Engineer: The binder covers a surface of Ignatzschineria DNA polymerase III subunit chi where an arginine-rich helix lies beside hydrophobic strand residues.

The target: MGHTVQVSFYVLPTSNEAARQKLLLKILEKAYLAEEPALLYSDNQELIHFLDRKLWELPNIDFLPHAVINSEDDINEADFIYLSDKMWPMPNRSLIINIHPFVPEDVKNGLYPRVFEVITQDPQILEESRNRYRLYRQLGFQIQTHKL

The starting 82-residue minibinder: SVDFDAVYDSVDKSSMSWENFALFDDLLSMAENAEDEEAIKEFLEEITAAMEKAEEEGSEDAKKLYAALEKLLAAFLEKISQ

The predicted pose of the binder on its target:
């Protein structure tokens, strides 16, 4: 499989986490409507629970089918949207939205052809994101920045 | 031998806009990987253009980028002189 990993940094103009959460919901909804499997990877359980709740409460549609993955038994190919604080052997790796401080091994190994980064102007987020940016560059991934 | 990790560490990245940090890091990677004559020429053209643009802009953010690029260029010239 001779394809290059594509990394997109979406850079919000403020440190407002609510704005970040709204953008994450829009990204997940868009991936679902496009039938693109998407994994949101985060070590923040409060964020995962918030997104899980909001995906069941989306306005103008009944709900967005998704799974919070805590074991391999939670993985269902009929879902397109997955939320997890751990890396699982996903069957259809396509988009990963990395909100984790570090780049996971499956991403380093090129198993996710598309990587989204959603960053704010919070100094800690920026510092962590600079470390990930450099690592992506060192791995030879193609990186684009989208100033929002 | 030239240590480009030391160049990266010497730059005050927290004072840069994200866009200028990304440009600096992209150019640093080009410098690290430039081995043949064509890659060296391409790097020198790109860093020179970036330094000229930053000097013309003259903002505090641009001044930080320019200083970082000066350090990178100096390190690269040392690399190709060896």
């Amino acid at each position: 499989m001779g394809h290059t990993v594509q990394v997109s940094f979406y850079v919000l103009p403020t440190s407002n986490e609510a704005a970040r959460q709204k953008l994450l919901l829009k990204i997940l909804e868009k991936a679902y409507l496009a039938e693109e499997p998407a994994l949101l990877y985060s070590d923040n359980q409060e964020l995962i629970h918030f997104l899980d709740r909001k995906l069941w409460e989306l306005p103008n549609i009944d709900f967005l089918p998704h799974a919070v993955i805590n074991s391999e038994d939670d993985i269902n190919e009929a879902d397109f949207i997955y939320l997890s604080d751990k890396m699982w052997p996903m069957p259809n790796r396509s988009l990963i939205i990395n909100i984790h401080p570090f780049v996971p091994e499956d991403v380093k190994n090129g198993l996710y052809p598309r990587v989204f980064e959603v960053i704010t102007q919070d100094p800690q987020i920026l510092e962590e994101s600079r470390n990930r940016y450099r690592l992506y560059r060192q791995l030879g991934f193609q990186i684009q920045t989208h100033k929002l | 031998s030239v240590d480009f990790d030391a160049v990266y560490d010497s730059v005050d990245k927290s004072s840069m806009s994200w866009e200028n940090f990304a440009l600096f890091d992209d150019l640093l990677s080009m410098a690290e990987n430039a081995e043949d004559e064509e890659a060296i020429k391409e790097f020198l053209e790109e860093i020179t253009a970036a330094m000229e643009k930053a000097e013309e802009e003259g903002s505090e953010d641009a001044k930080k980028l320019y200083a970082a690029l000066e350090k990178l260029l100096a390190a690269f010239l040392e690399k190709i002189s060896q």

How do they meet?

Analyst: Every structure and binding outcome here comes from computation, not experiment. On binder helix 2, W18 nestles among target F9, V11, I119, S129, R130, Y133 and T145. Binder F21, A22, D25 and D26 surround target Y133, while binder D5 and D26 pair with target R134 and R137, respectively. Each mutant is compared with its parent, the leading design at that point.

Engineer: What about Y8Q, A22L and D25G?

Analyst: The mutant is predicted to be strongly deleterious. Binder Y8 originally rests against target R134, and positions 22 and 25 against Y133. No reliable pose emerges afterward, so the cause is unclear.

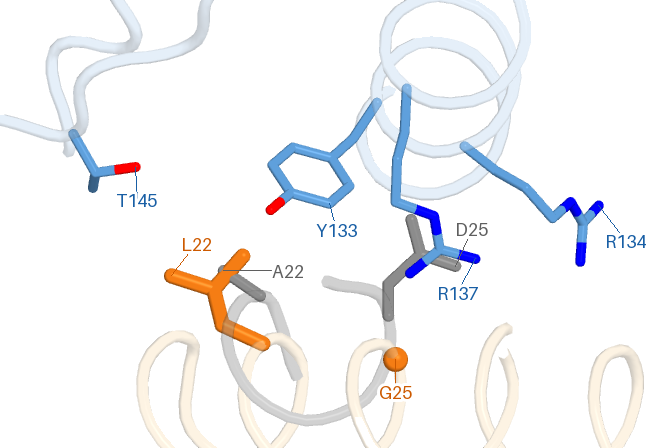
D25G and A22L near target Y133, R134, R137 and T145, with old side chains gray, new ones orange and target residues blue. In every panel, a dashed line is a polar contact in that particular model; the discussion ignores those that don't recur across predictions.

Engineer: And A22Q with D26S?

Analyst: These are predicted to be deleterious. Binder Q22 adds hydrogen bonds to target Y133 and T145, but S26 gives up aspartate's hydrogen bond to Y133 and salt bridge to R137. The losses may outweigh the gains.

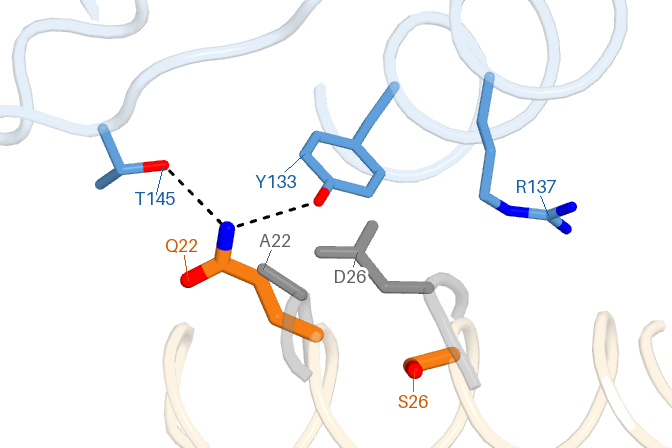
A22Q and D26S with target Y133, R137 and T145.

Engineer: How do M16L and W18F fare?

Analyst: The pair is predicted to be beneficial and becomes the parent. Binder F18 keeps tryptophan's partners and adds target L126, while binder E19 gains a salt bridge to target K147. Loop position 16 makes no lasting contact either way, but neither substitution can be credited alone.

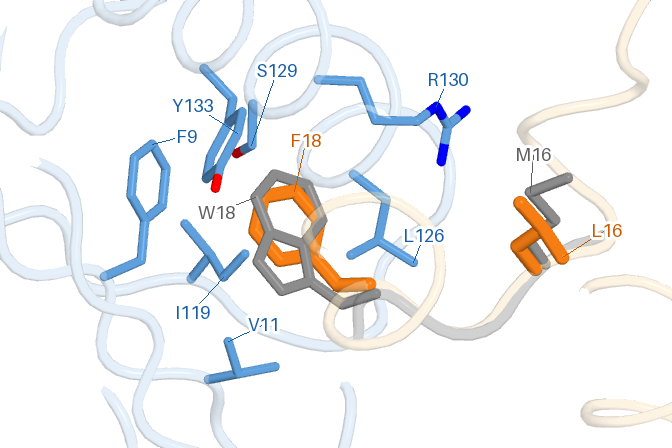
W18F and M16L with target F9, V11, I119, L126 and Y133.

Engineer: What of F18W, A22E and S29V?

Analyst: A strongly deleterious result is predicted. Binder W18 loses target T145, which E22 now hydrogen-bonds, and V29 only grazes target R134 and R137. Binder E19 stops resting against target K147. Binder D25 and E32 gain salt bridges to R134, apparently without compensating.

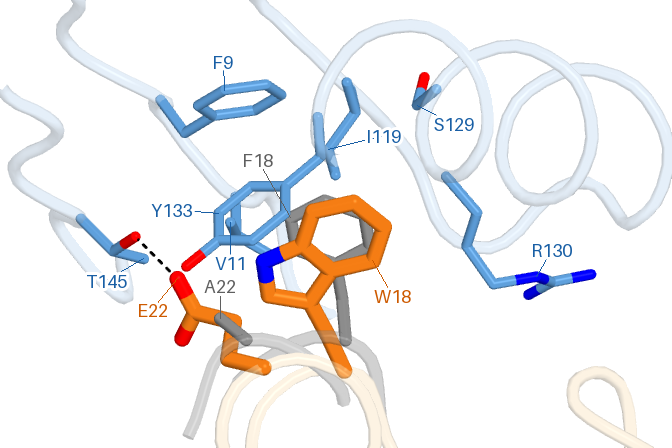
F18W and A22E with target F9, V11, Y133 and T145.

Engineer: Suppose we take Y8F, E19Q and F21Y.

Analyst: That is predicted to be deleterious. Binder F8 still leans on target R134, and Y21 adds a hydrogen bond to the target backbone at R130. Uncharged Q19 touches target K147 but loses the salt bridge, a plausible cost.

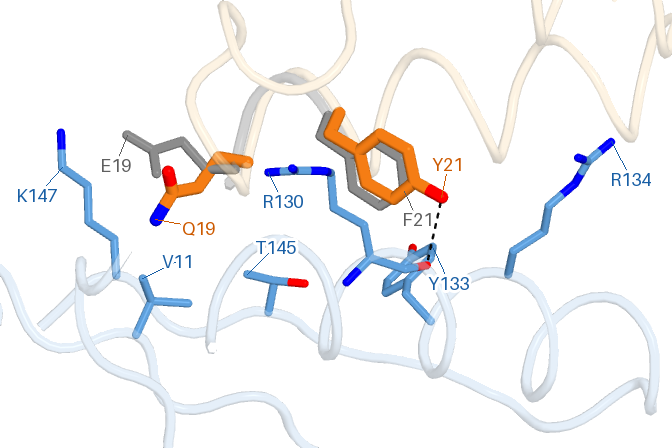
F21Y and E19Q with target R130, Y133 and K147.

Engineer: And just F18W with S29V?

Analyst: The prediction is deleterious, though less so than with A22E included. Binder W18 loses target L126, and V29 touches target R137 as serine does. Binder D25 and E32 again pair with target R134, while the bridge from binder E19 to target K147 disappears.

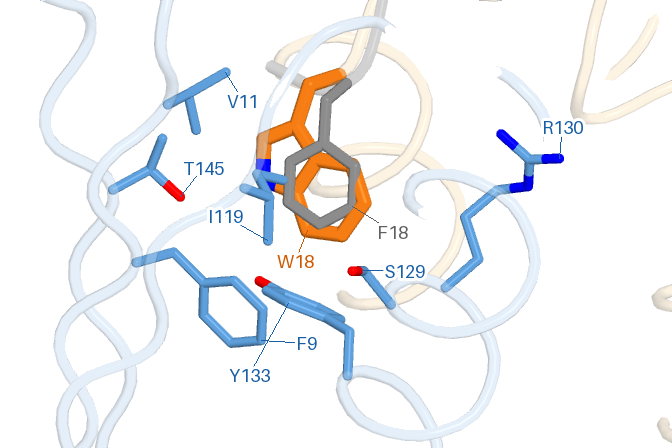
F18W with target F9, V11, I119 and Y133.

Engineer: What happens with A22E and E60D?

Analyst: They are predicted to be deleterious. Binder E22 hydrogen-bonds to target T145, but binder F18 loses target V11. Position 60, on helix 4, is outside the interface, so the glutamate may be disturbing the neighboring ring's fit.

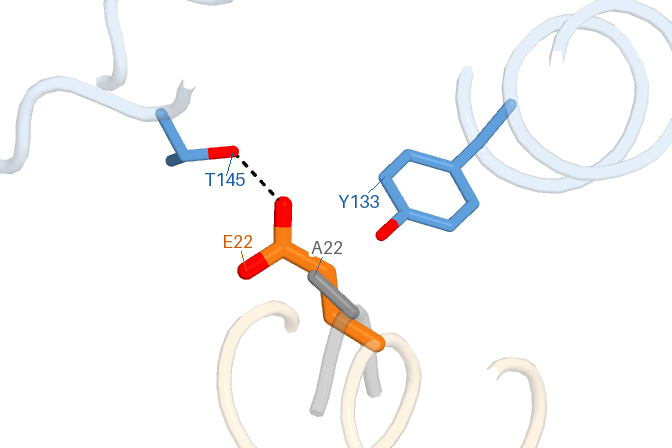
A22E with target Y133 and T145.

Engineer: How about F4L and E19K?

Analyst: This mutant is predicted to be deleterious. Binder L4 loses phenylalanine's faint contact with target R134. K19 merely brushes target T145 and K147, probably because a positive charge replaces the acid that attracts K147.

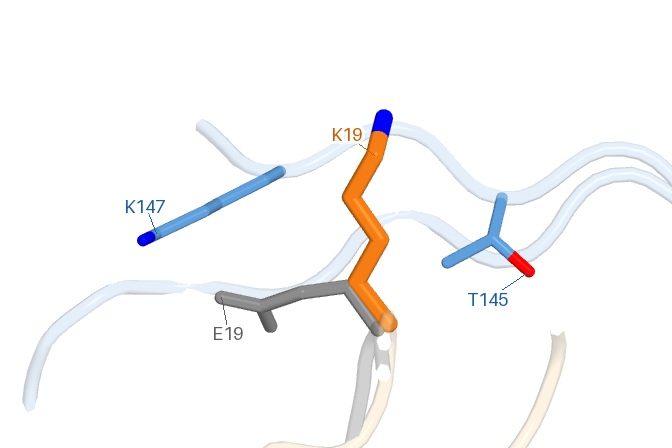
E19K with target T145 and K147.

Engineer: Then Y8V, F18W and D25E?

Analyst: Together they are predicted to be strongly deleterious. Binder V8 no longer reaches target R134, and W18 loses target L126 and T145. Binder E25 pairs with R134, but binder K13 brings a like charge near that arginine, and the bridge to target K147 goes.

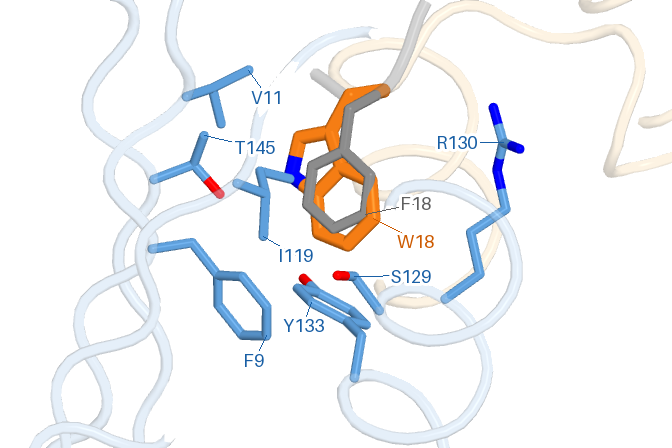
F18W with target F9, V11, I119 and T145.

Engineer: What do F18L, E19F and D26S do?

Analyst: Their predicted effect is strongly deleterious. They remove the binder's ring beside target F9 and its acids facing target K147 and R137. Any could matter, and the mutant has no dependable placement to examine.

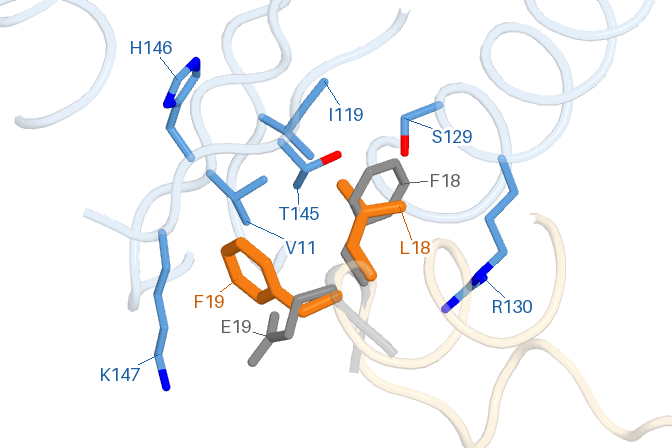
F18L and E19F with target V11, I119, R130 and K147.

Engineer: And F18W, A22V and S29G?

Analyst: The combination is predicted to be beneficial and becomes the parent, retaining L16. Binder W18 loses target L126 and T145, V22 sits against target Y133 as alanine does, and G29 only skims target R137. Binder D25 and E32 pair with target R134, as they also do in deleterious mutants, but here they engage R137 too, and binder E19 keeps its bridge. Glycine may make room for R137, though no substitution is isolated.

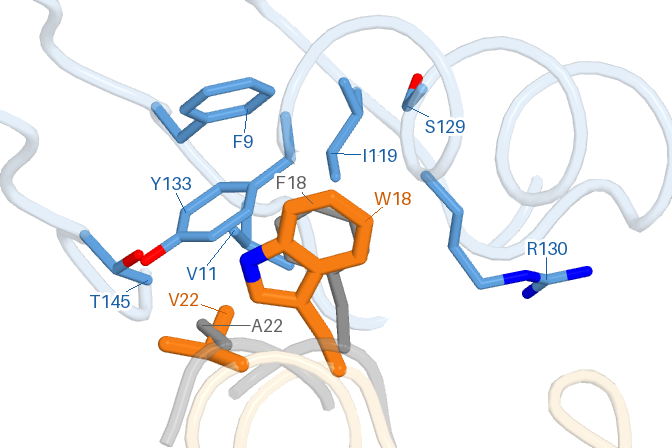
F18W and A22V with target F9, V11, I119 and Y133.

Engineer: What about G29V with N33K?

Analyst: These are predicted to be strongly deleterious. Binder V29 presses against target R137, while position 33 stays out of contact. Binder D25 loses its packing against target R134 and R137, and binder D26 its hydrogen bond to target Y133. Valine may crowd this polar network.

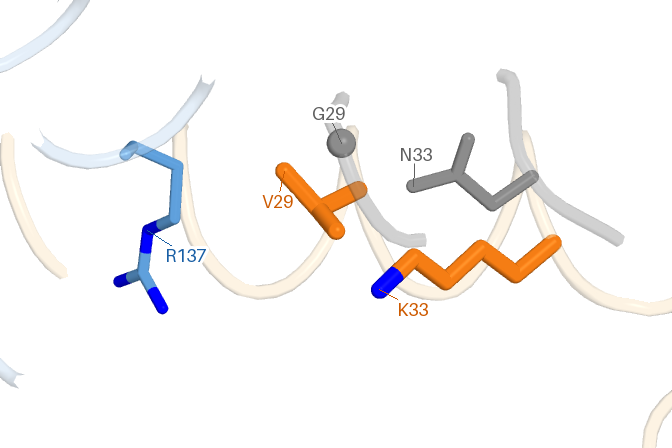
G29V and N33K with target R137.

Engineer: How do F4Q, D25Q and D26E compare?

Analyst: They are predicted to be deleterious. Binder Q4 and Q25 hydrogen-bond to target R134, but the salt bridges from binder positions 25 and 32 to R134 and R137 vanish. The longer E26 also loses the hydrogen bond to target Y133. Neutral amides seem poor replacements for charge here.

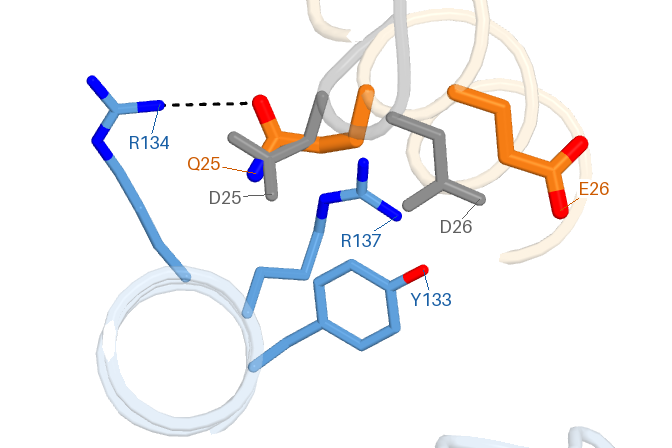
D25Q and D26E with target Y133, R134 and R137.

Engineer: And E19K with F21W?

Analyst: A deleterious outcome is predicted. Binder K19 abandons target K147. The larger W21 keeps target R130 and Y133 and adds R134, but binder D5 loses its bridge to R134, and D25 its contact with Y133. Both charge reversal and bulk may contribute.

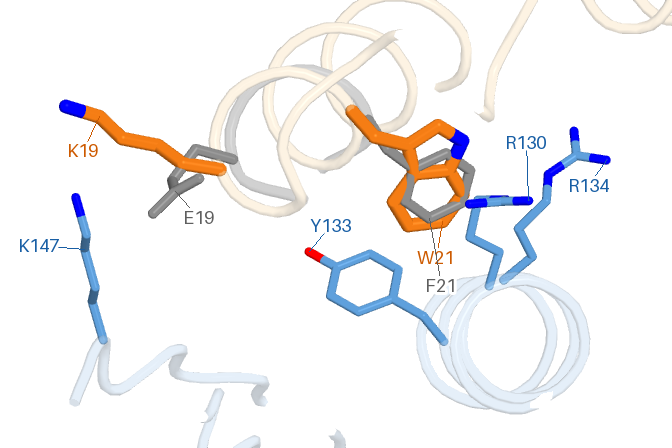
F21W and E19K with target R130, Y133, R134 and K147.

Engineer: What of F4Q, W18D and E32T?

Analyst: The set is predicted to be strongly deleterious, with no trustworthy pose. Aspartate replaces the binder's ring in a largely hydrophobic pocket, where burying charge is probably costly. T32 also removes an acid facing target R134 and R137.

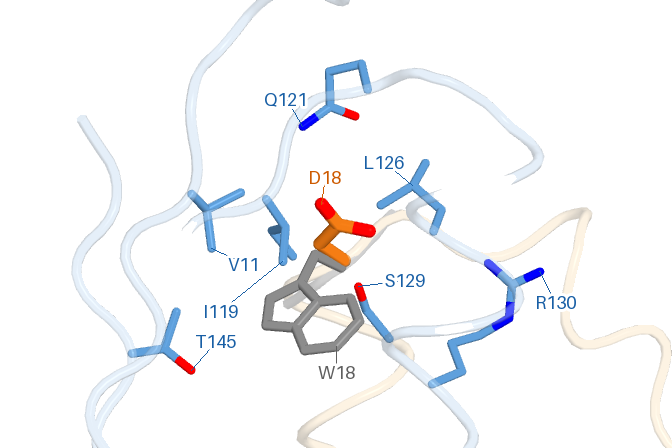
W18D, laid onto the earlier design's pose, with target V11, I119, L126 and R130.

Engineer: Consider V22E, N33K and L72A.

Analyst: The mutant is predicted to be neutral, so the parent stays. Binder E22 keeps target Y133 and adds a hydrogen bond to T145, K33 grazes target R137, and position 72 remains outside the interface. Binder E32 loses its salt bridges, so gains and losses may cancel. K33 being tolerated here casts more suspicion on the earlier G29V.

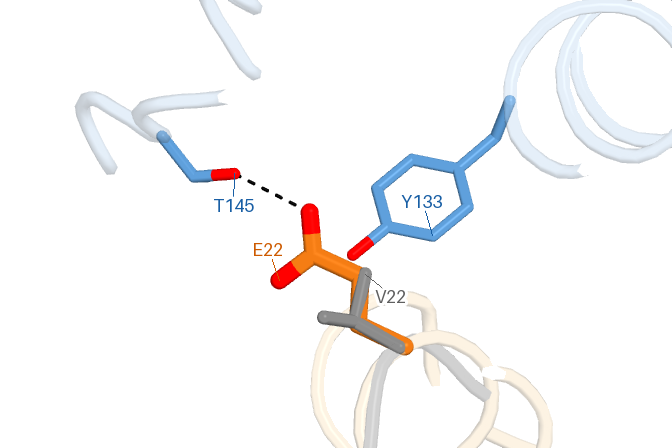
V22E with target Y133 and T145.

Engineer: And D5Q with S14W?

Analyst: That pair is predicted to be strongly deleterious. Binder Q5 trades a salt bridge to target R134 for a hydrogen bond. In the binder's loop, W14 meets target P123 and E127, where serine only brushes R130, and K13 and L16 gain backbone hydrogen bonds to R130. Lost charge may matter, but the contacts do not explain so large a drop.

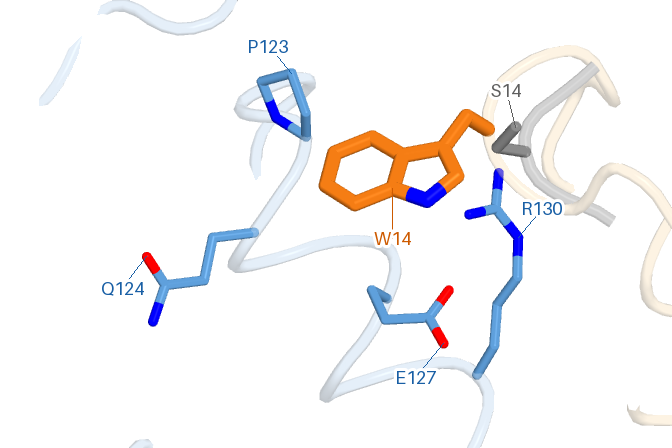
S14W with target P123, Q124, E127 and R130.

Engineer: Which design comes out best overall?

Analyst: The one carrying M16L, A22V and S29G, with W18 restored. It is predicted to bind far better than the start, with a confidently modelled interface.

Its sequence: SVDFDAVYDSVDKSSLSWENFVLFDDLLGMAENAEDEEAIKEFLEEITAAMEKAEEEGSEDAKKLYAALEKLLAAFLEKISQ

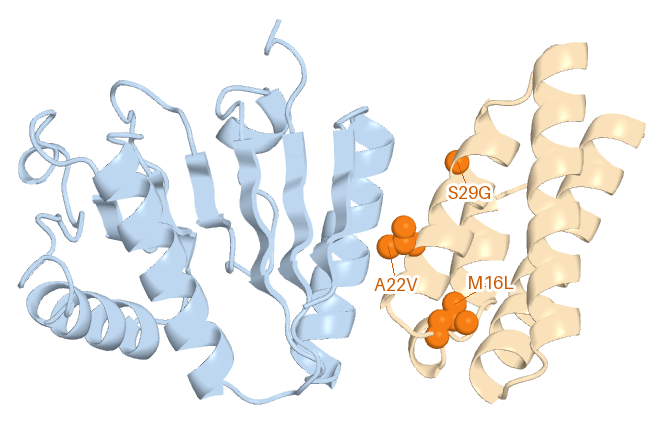
The final complex, target pale blue and binder pale orange, with side chains that differ from the start as orange spheres.

Engineer: So what does this target want?

Analyst: The predictions favor an aromatic ring at binder position 18, tryptophan or phenylalanine depending on context, against target F9, V11 and I119. They favor binder F21 and a small nonpolar residue at 22 against target Y133, with binder D26 hydrogen-bonding to it. Binder Y8 and K13 cover target R134 and R130, respectively.

Around that core, they favor acids: binder E19 for target K147, D5 for R134, and D25 and, less certainly, E32 for R134 and R137. Position 29 appears best kept very small. Avoid losing the ring at 18, lysine at 19, valine at 29, and neutralizing the acids. These preferences are inferences, since every mutant combines substitutions.